A nanobody against a nucleoside deaminase from Alcaligenaceae

The nanobody covers a patch of the deaminase where a strand and its adjoining loops lie beside two helices. The patch offers exposed backbone for hydrogen bonds, along with a mix of hydrophobic, polar and charged side chains. All structures and binding effects here are computed, and none is measured.

Target sequence: MTNTYVDSTELSPRDMKLLRQTIVLSEQSKNSGRHPFAALVADGNGTIVCMAGNNSMPPEGDPTQHAELRAAAEAAKLLSPEELAKCTLYTSAEPCCMCSGAIYWCGIGRVVYALAEEKLLELTGDHPENPTFSLPCREVFARGQRPVTVIGPLIEEEAAVPHHGFWT

Starting nanobody: EVQLVESGGGLVQPGGSLRLSCAASGGTIYGALIGWFRQAPGKEREFVAAINQFLDYTAYADSVKGRFTISADNSKNTAYLQMNSLKPEDTAVYYCAKHDDFSLIDWGQGTLVTVSS

Predicted structure:
């Protein structure tokens, strides 16, 4: 047994609705003066358990406070491991390797992401506030001891809208 | 600090209606996930309903769908739970909860709803 993630294109209308809601939340993050990223966690019934935007800049935040990490960590405080395994994390952008590790450790079973990290890099370039790591989330999950279902990229043109003009 | 105060509980006959209010202070409900939960004596707390106005999102427990309606009024910084066709099984202490991306879940003190003839 060598592969511990599941690459999938199976989507429900609920998945797409929740994913689009992360894009709405990413615009809210931008409008509040923060980086345009957001994530939410939904349980096995599709009920939103928690949501988070980016909080990676001082003085209020720190560099580890990415949307996906914050959402996963909060969900882990609220739910049992059995419940977390049935959760899906939805995110406006592909989780970086740090956030992928957080998703894995929290025991979340499924990730749906919109804007690929490669496409995000084209938008951010060498901006000092977003030095992209370029380690795909699938590579991180492939090294784990339990499967994580990954779906994405999806609706990248929509997901990119909050980033337009932000990194320049 | 955010504080939540529930009100509107009371004694009502089966088939009756009540409207619960959750008034927030120290923080806005706009953009927040607001939920109602209930706990009957000797039972675990259970989810009832949730709303996020900014996301145009609502959710309900199966046991209350079609009978309960969650709503919010941003100008009053208050969320509501309209409870219709009440049953004795709805008897519980009802709690409001608020969550946003800057805070942990904040809970109210609860309001008692008793449904009995």
């Amino acid at each position: 047994m060598t592969n511990t993630y599941v690459d999938s294109t199976e989507l429900s209308p609920r998945d797409m609705k929740l994913l689009r809601q992360t894009i709405v939340l990413s615009e809210q993050s931008k409008n509040s003066g923060r980086h345009p990223f957001a994530a939410l966690v939904a349980d096995g019934n599709g009920t939103i358990v928690c949501m988070a935007g980016n909080n990676s800049m001082p003085p209020e935040g720190d560099p580890t406070q990415h949307a996906e990490l914050r959402a996963a960590a909060e969900a882990a405080k609220l739910l049992s491991p059995e419940e977390l395994a049935k959760c899906t994390l939805y995110t406006s952008a592909e989780p970086c390797c740090m956030c992928s590790g957080a998703i894995y450790w929290c025991g979340i079973g499924r990730v749906v992401y919109a804007l690929a990290e490669e496409k995000l890099l084209e938008l951010t370039g060498d901006h000092p506030e977003n030095p992209t790591f370029s380690l795909p989330c699938r590579e991180v999950f492939a090294r784990g001891q339990r499967p994580v279902t990954v779906i994405g990229p999806l609706i990248e043109e929509e997901a990119a809208v909050p980033h337009h003009g932000f990194w320049t | 600090e955010v504080q939540l105060v529930e009100s509107g509980g009371g004694l009502v006959q089966p088939g009756g209606s009540l409207r619960l209010s959750c008034a927030a202070s120290g923080g806005t409900i706009y953009g927040a996930l607001i939920g109602w939960f209930r706990q009957a004596p000797g039972k675990e707390r259970e989810f009832v309903a949730a709303i996020n106005q900014f996301l145009d999102y609502t959710a309900y427990a199966d046991s209350v769908k079609g009978r309960f309606t969650i709503s919010a009024d941003n100008s009053k910084n208050t969320a509501y739970l309209q409870m219709n066709s009440l049953k004795p099984e709805d008897t519980a202490v009802y709690y409001c909860a608020k969550h946003d991306d800057f805070s942990l879940i904040d809970w109210g003190q609860g309001t008692l709803v008793t449904v009995s003839s």

Residues are numbered sequentially along each chain, not by an antibody scheme. In the starting design, which is the first lead, CDR2 lies against the helix bearing target Q21, V24, L25 and Q28. CDR1 and CDR2 both touch target I48, while CDR3 follows the target strand from C50 to G53 and reaches R34, R70 and L78.

The first replacement is L33I in CDR1, where the leucine rests against target I48. The variant is predicted to bind more weakly, and its position on the target is uncertain. Isoleucine is just as hydrophobic but branches closer to the backbone, so shape probably matters here.

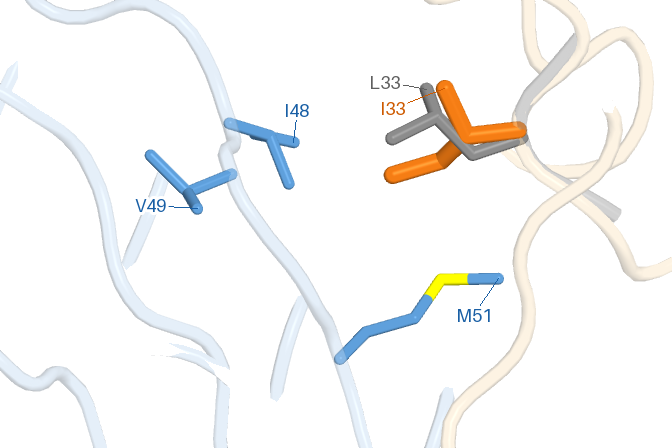
L33I overlaid on the earlier design's pose, with the old side chain in gray, the new one in orange and target I48, V49 and M51 in blue. Throughout, dashed lines are the polar contacts of just the one model drawn; the text follows the consensus of the predictions, so the two can differ.

H99M replaces a CDR3 histidine that touches target C50 and hydrogen bonds to the backbone of target M51. Computed binding goes down, and no reliable pose emerges. Methionine's side chain cannot donate a hydrogen bond, which may leave the target strand without a partner.

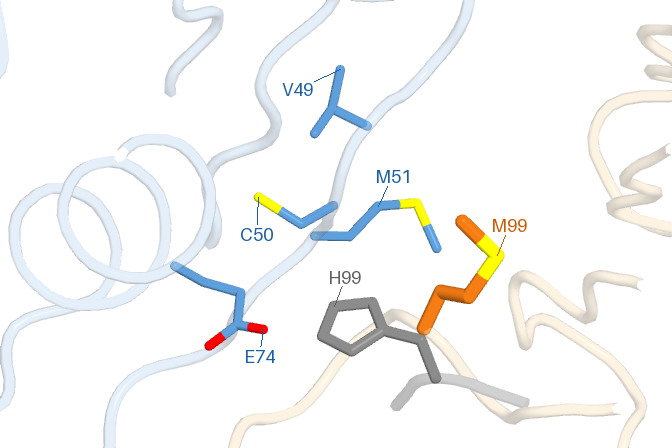
H99M beside target V49, C50, M51 and E74.

D100G removes a CDR3 side chain that only grazes target M51. Predicted affinity falls, and the variant cannot be placed with confidence. So faint a contact does not explain the loss, though glycine may make the loop too flexible.

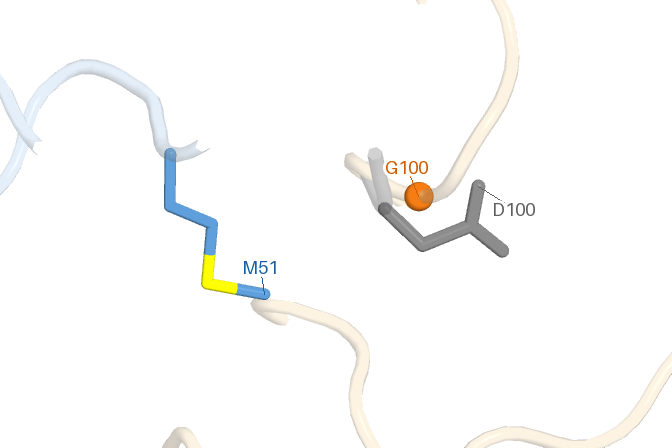
D100G overlaid on the earlier pose, with target M51.

H99N exchanges the histidine on target C50 and the M51 backbone for asparagine. This variant is predicted to bind more tightly and becomes the current lead. N99 keeps the hydrogen bond and packs against both residues. Binder L33 gains contact with target M51 and binder L104 with target R70 and E74, while binder D101 loses target A52. A smaller polar side chain may let the loop settle closer while still satisfying the strand.

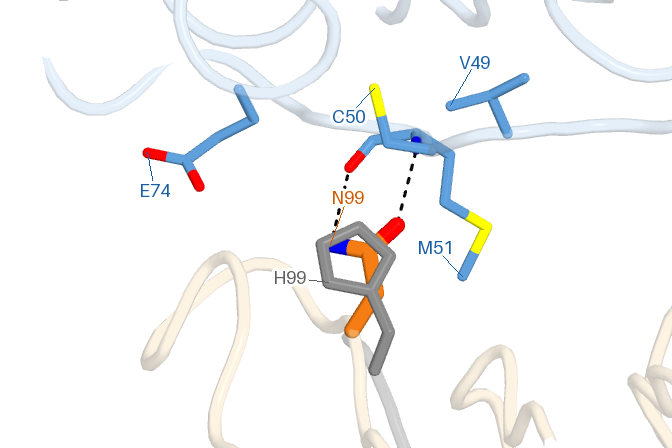
H99N with target V49, C50, M51 and E74.

G31T and L104S come together. The CDR1 glycine is marginally in contact with target Q28 and M51, and the CDR3 leucine lies against target R70 and E74. Predicted affinity rises sharply, and both replacements enter the current lead. T31 only brushes the same neighbors, as S104 does target E74 and K77. The backbone of binder F102 gains a hydrogen bond to target R70, and binder D101 loses one to target G53. CDR3 may have shifted favorably, but these contacts do not show which replacement is responsible.

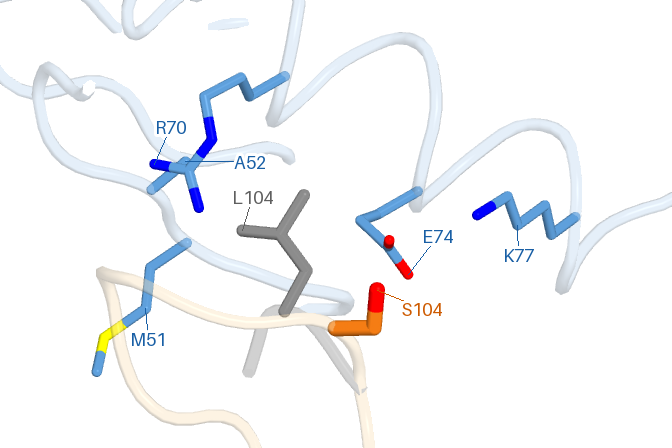
L104S with target M51, A52, R70, E74 and K77.

I105D puts aspartate in place of a CDR3 isoleucine that leans on target L78. The variant is predicted to bind far worse and has no dependable pose. A likely reason is that a carboxylate is a poor partner for leucine, and nearby target E74 may also repel it.

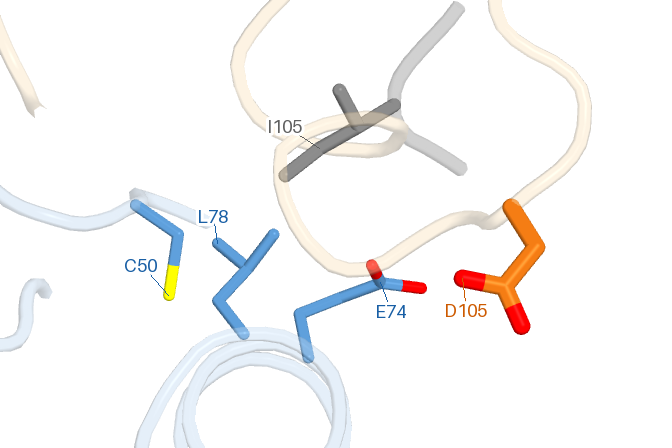
I105D overlaid on the earlier pose, with target C50, E74 and L78.

The next variant combines L33S with A59V. The leucine packs against target I48 and M51, while the CDR2 alanine scarcely reaches target T47. Computed binding goes down steeply, and the placement is uncertain. Serine would give up a hydrophobic contact and valine could crowd its surroundings, but their effects cannot be separated.

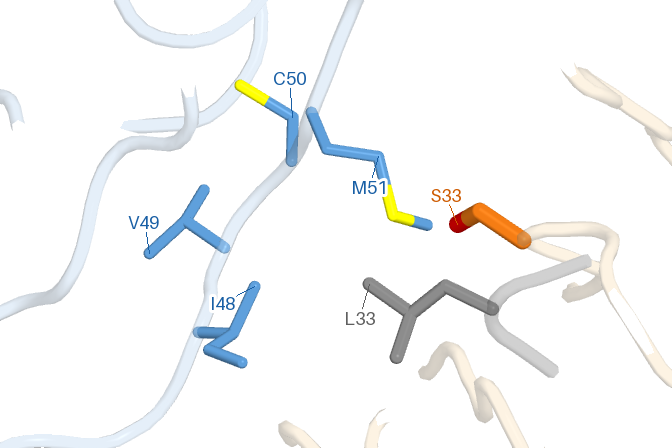
L33S with target I48, V49, C50 and M51.

D101L changes a CDR3 aspartate that formed a salt bridge with target R34 in the starting design. In the current lead it uses only its backbone, hydrogen bonding to target R70 and the backbone of target G53. The variant is predicted to bind much more tightly and takes over as the current lead. L101 keeps those bonds and adds packing against target L25, Q28, M51, A52 and G53, and binder F102 now touches G53 too. Leucine appears to fill a largely nonpolar pocket between helix and strand, where a charge would be costly to bury.

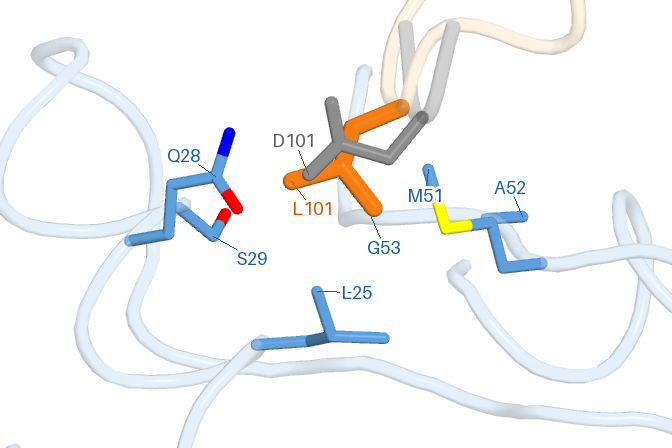
D101L among target L25, Q28, S29, M51, A52 and G53.

S104G removes a serine that sits at the limit of contact with target E74 and K77. Predicted affinity is essentially unchanged, so the current lead keeps serine. Glycine only skims target R70 and E74, and the result suggests that the hydroxyl contributes little.

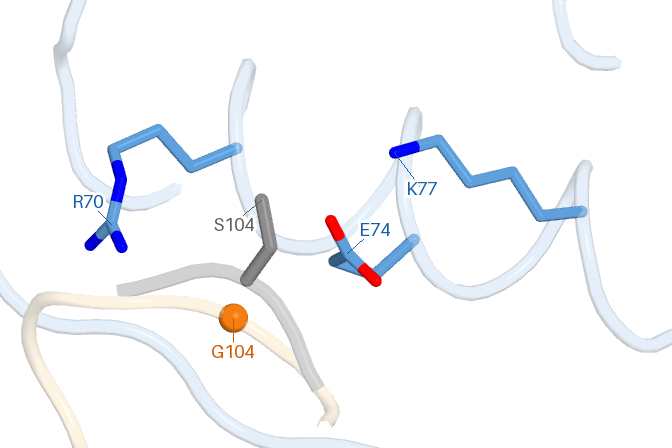
S104G with target R70, E74 and K77.

S104L restores the original leucine in place of that serine near target E74 and K77. Computed binding holds about level, and serine stays. The leucine makes only glancing contact with target R70, E74 and K77, and binder I105 loses its packing against target L78. Position 104 seems tolerant. This hints that G31T mattered more in the earlier pair, although the arrival of L101 makes the comparison indirect.

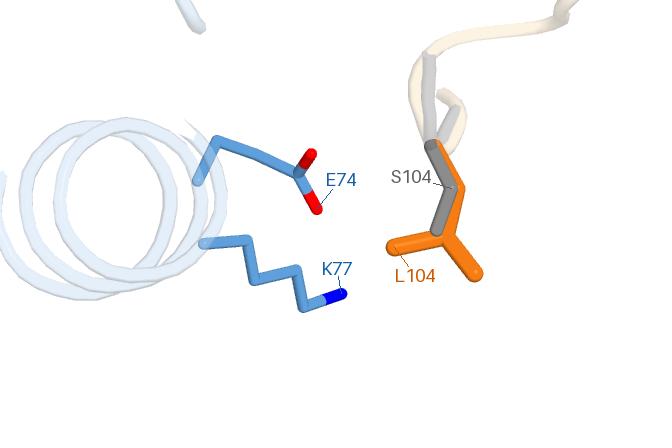
S104L with target E74 and K77.

Y57S and L101F are made together. The CDR2 tyrosine packs against target I48 and hydrogen bonds to its backbone, while the leucine occupies the pocket between target L25 and A52. Predicted affinity falls a long way. S57 hardly reaches target I48. F101 keeps the backbone bonds and adds target S29 and A38, but loses M51. Elsewhere, binder L33, F54 and A59 gain target C50, L25 and T47 respectively, and binder L55 loses target V24. The missing tyrosine, an oversized ring in the pocket or both could be at fault, and the added contacts evidently do not compensate.

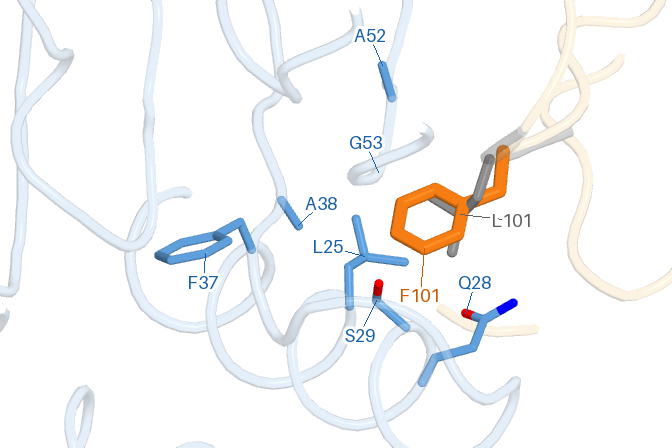
L101F among target L25, Q28, S29, F37, A38, A52 and G53.

N99P replaces the asparagine that touches target C50 and bonds to the M51 backbone. The variant is predicted to bind much more weakly, with no trustworthy placement. Proline cannot donate a hydrogen bond, and its ring may also distort the start of CDR3.

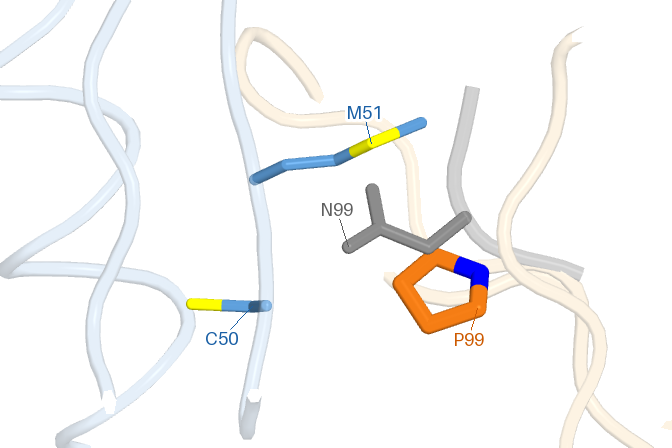
N99P overlaid on the earlier pose, with target C50 and M51.

F54S is paired with N99V. The CDR2 phenylalanine covers target V24 and Q28, and the asparagine holds the target strand at C50 and M51. Computed binding goes down. S54 trades the ring's packing for a hydrogen bond to target Q28, while V99 loses the strand bond and only grazes target M51. Either replacement could account for the loss, which is consistent with the other nonpolar residues tried at position 99.

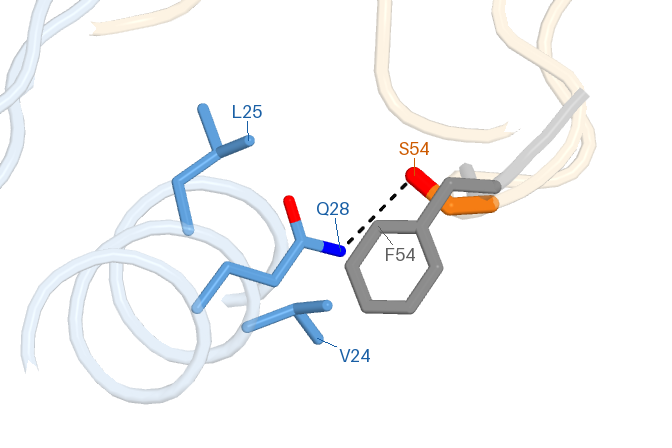
F54S with target V24, L25 and Q28.

L55N and D100W alter CDR2 and CDR3 at once. The leucine lies across target Q21, V24 and L25, with a backbone hydrogen bond to Q21, and the aspartate lightly touches target M51. This variant is predicted to bind far worse, and its pose is unresolved. Asparagine may suit the helix's hydrophobic face poorly, or tryptophan may disrupt CDR3, and neither can be singled out.

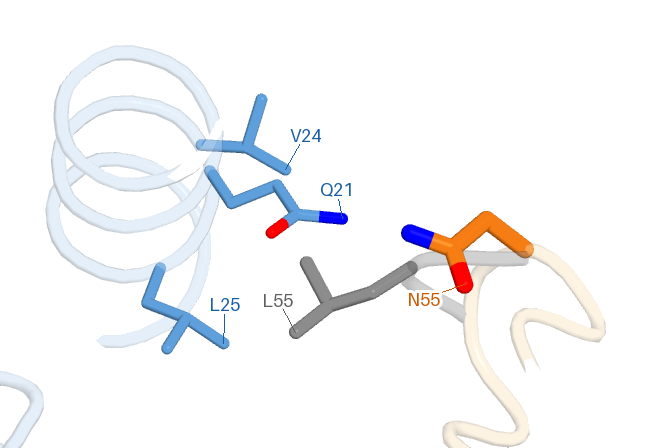
L55N overlaid on the earlier pose, with target Q21, V24 and L25.

L101M swaps the leucine that contacts target L25, Q28, M51, A52 and G53 for methionine. Predicted affinity stays about the same, and leucine is retained. M101 preserves the backbone bonds and gains target S29 while giving up M51 and A52. The pocket seems to accept either medium-sized hydrophobic side chain.

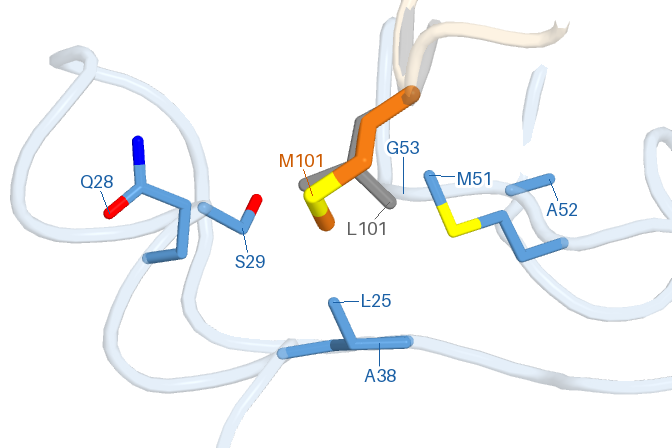
L101M among target L25, Q28, S29, A38, M51, A52 and G53.

L33V shortens the CDR1 leucine that spans target I48 and M51. Computed binding goes down sharply. Valine keeps M51 but no longer reaches I48, while binder F54 gains target L25 and binder L55 loses target V24. Taken with the isoleucine and serine variants, this suggests a need for both the reach and the shape of leucine.

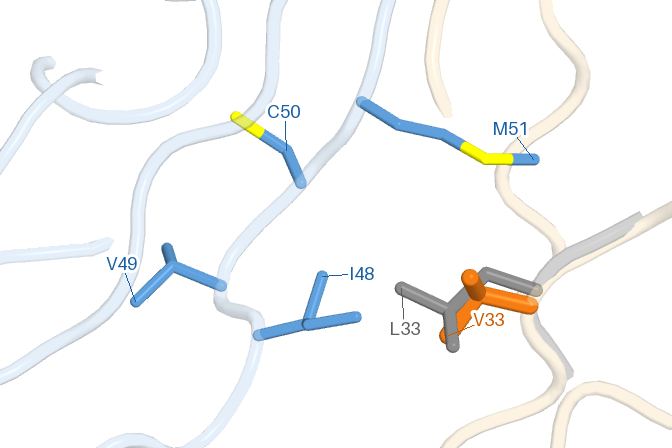
L33V with target I48, V49, C50 and M51.

D100F places an aromatic ring where the aspartate just brushes target M51. Predicted affinity falls steeply, and no convincing pose is found. Every variant that replaces D100 fares worse despite its slight contact, so the aspartate may support the shape of CDR3, although the contacts cannot confirm this.

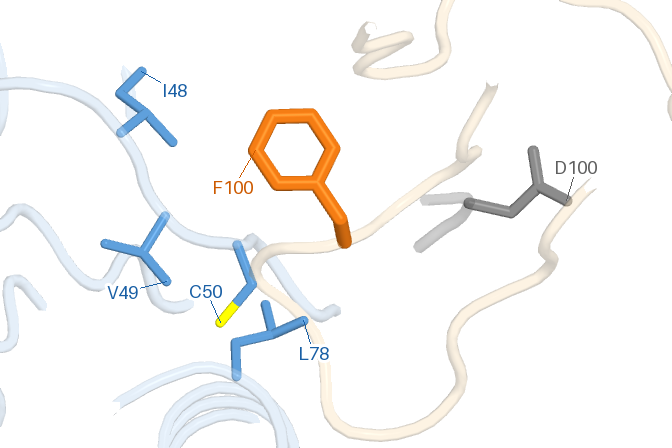
D100F overlaid on the earlier pose, with target I48, V49, C50 and L78.

The best design overall carries G31T, H99N, D101L and L104S. It is predicted to bind much more tightly than the starting nanobody, and its interface is modelled with confidence.

Final nanobody: EVQLVESGGGLVQPGGSLRLSCAASGGTIYTALIGWFRQAPGKEREFVAAINQFLDYTAYADSVKGRFTISADNSKNTAYLQMNSLKPEDTAVYYCAKNDLFSSIDWGQGTLVTVSS

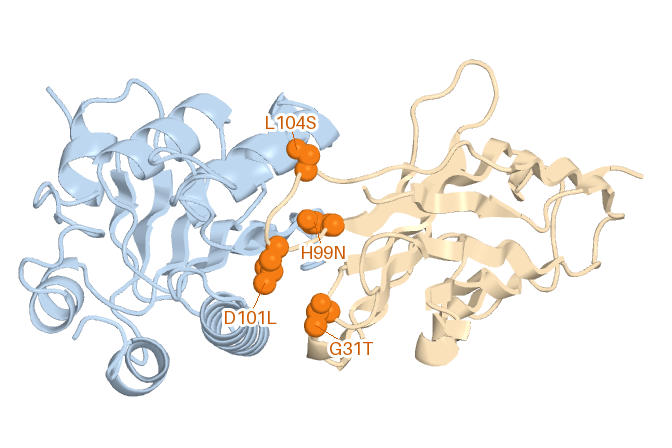
The final complex, with the target in pale blue, the binder in pale orange and the side chains that differ from the start as orange spheres.

The predictions favor a binder that hydrogen bonds to the target's exposed strand and fills the pocket beside it. Binder position 99 does best with a compact polar side chain, asparagine, bonding to the backbone of target M51. Position 101 suits leucine or methionine, with its backbone bonded to target G53 and R70. In the final model, binder F102 also lies against target S29, S32, R34, G53 and N54, and the backbone of binder S103 bonds to target R70.

Around this center, the favored contacts are mostly hydrophobic. Binder L33 and Y57 hold target I48, binder F47 meets target T47, binder F54 and L55 cover the helix around target V24, and binder I105 and W107 rest on target L78. Binder T31 hydrogen bonds to target Q28 in the final model, and position 104 accepts serine, glycine or leucine. The predictions argue against beta-branched residues at binder position 33, nonpolar residues at 99, a negative charge at 101 or 105, and replacing D100. Less certainly, because the evidence comes from paired replacements, they also disfavor phenylalanine at 101 and small polar residues at 33, 54, 55 and 57.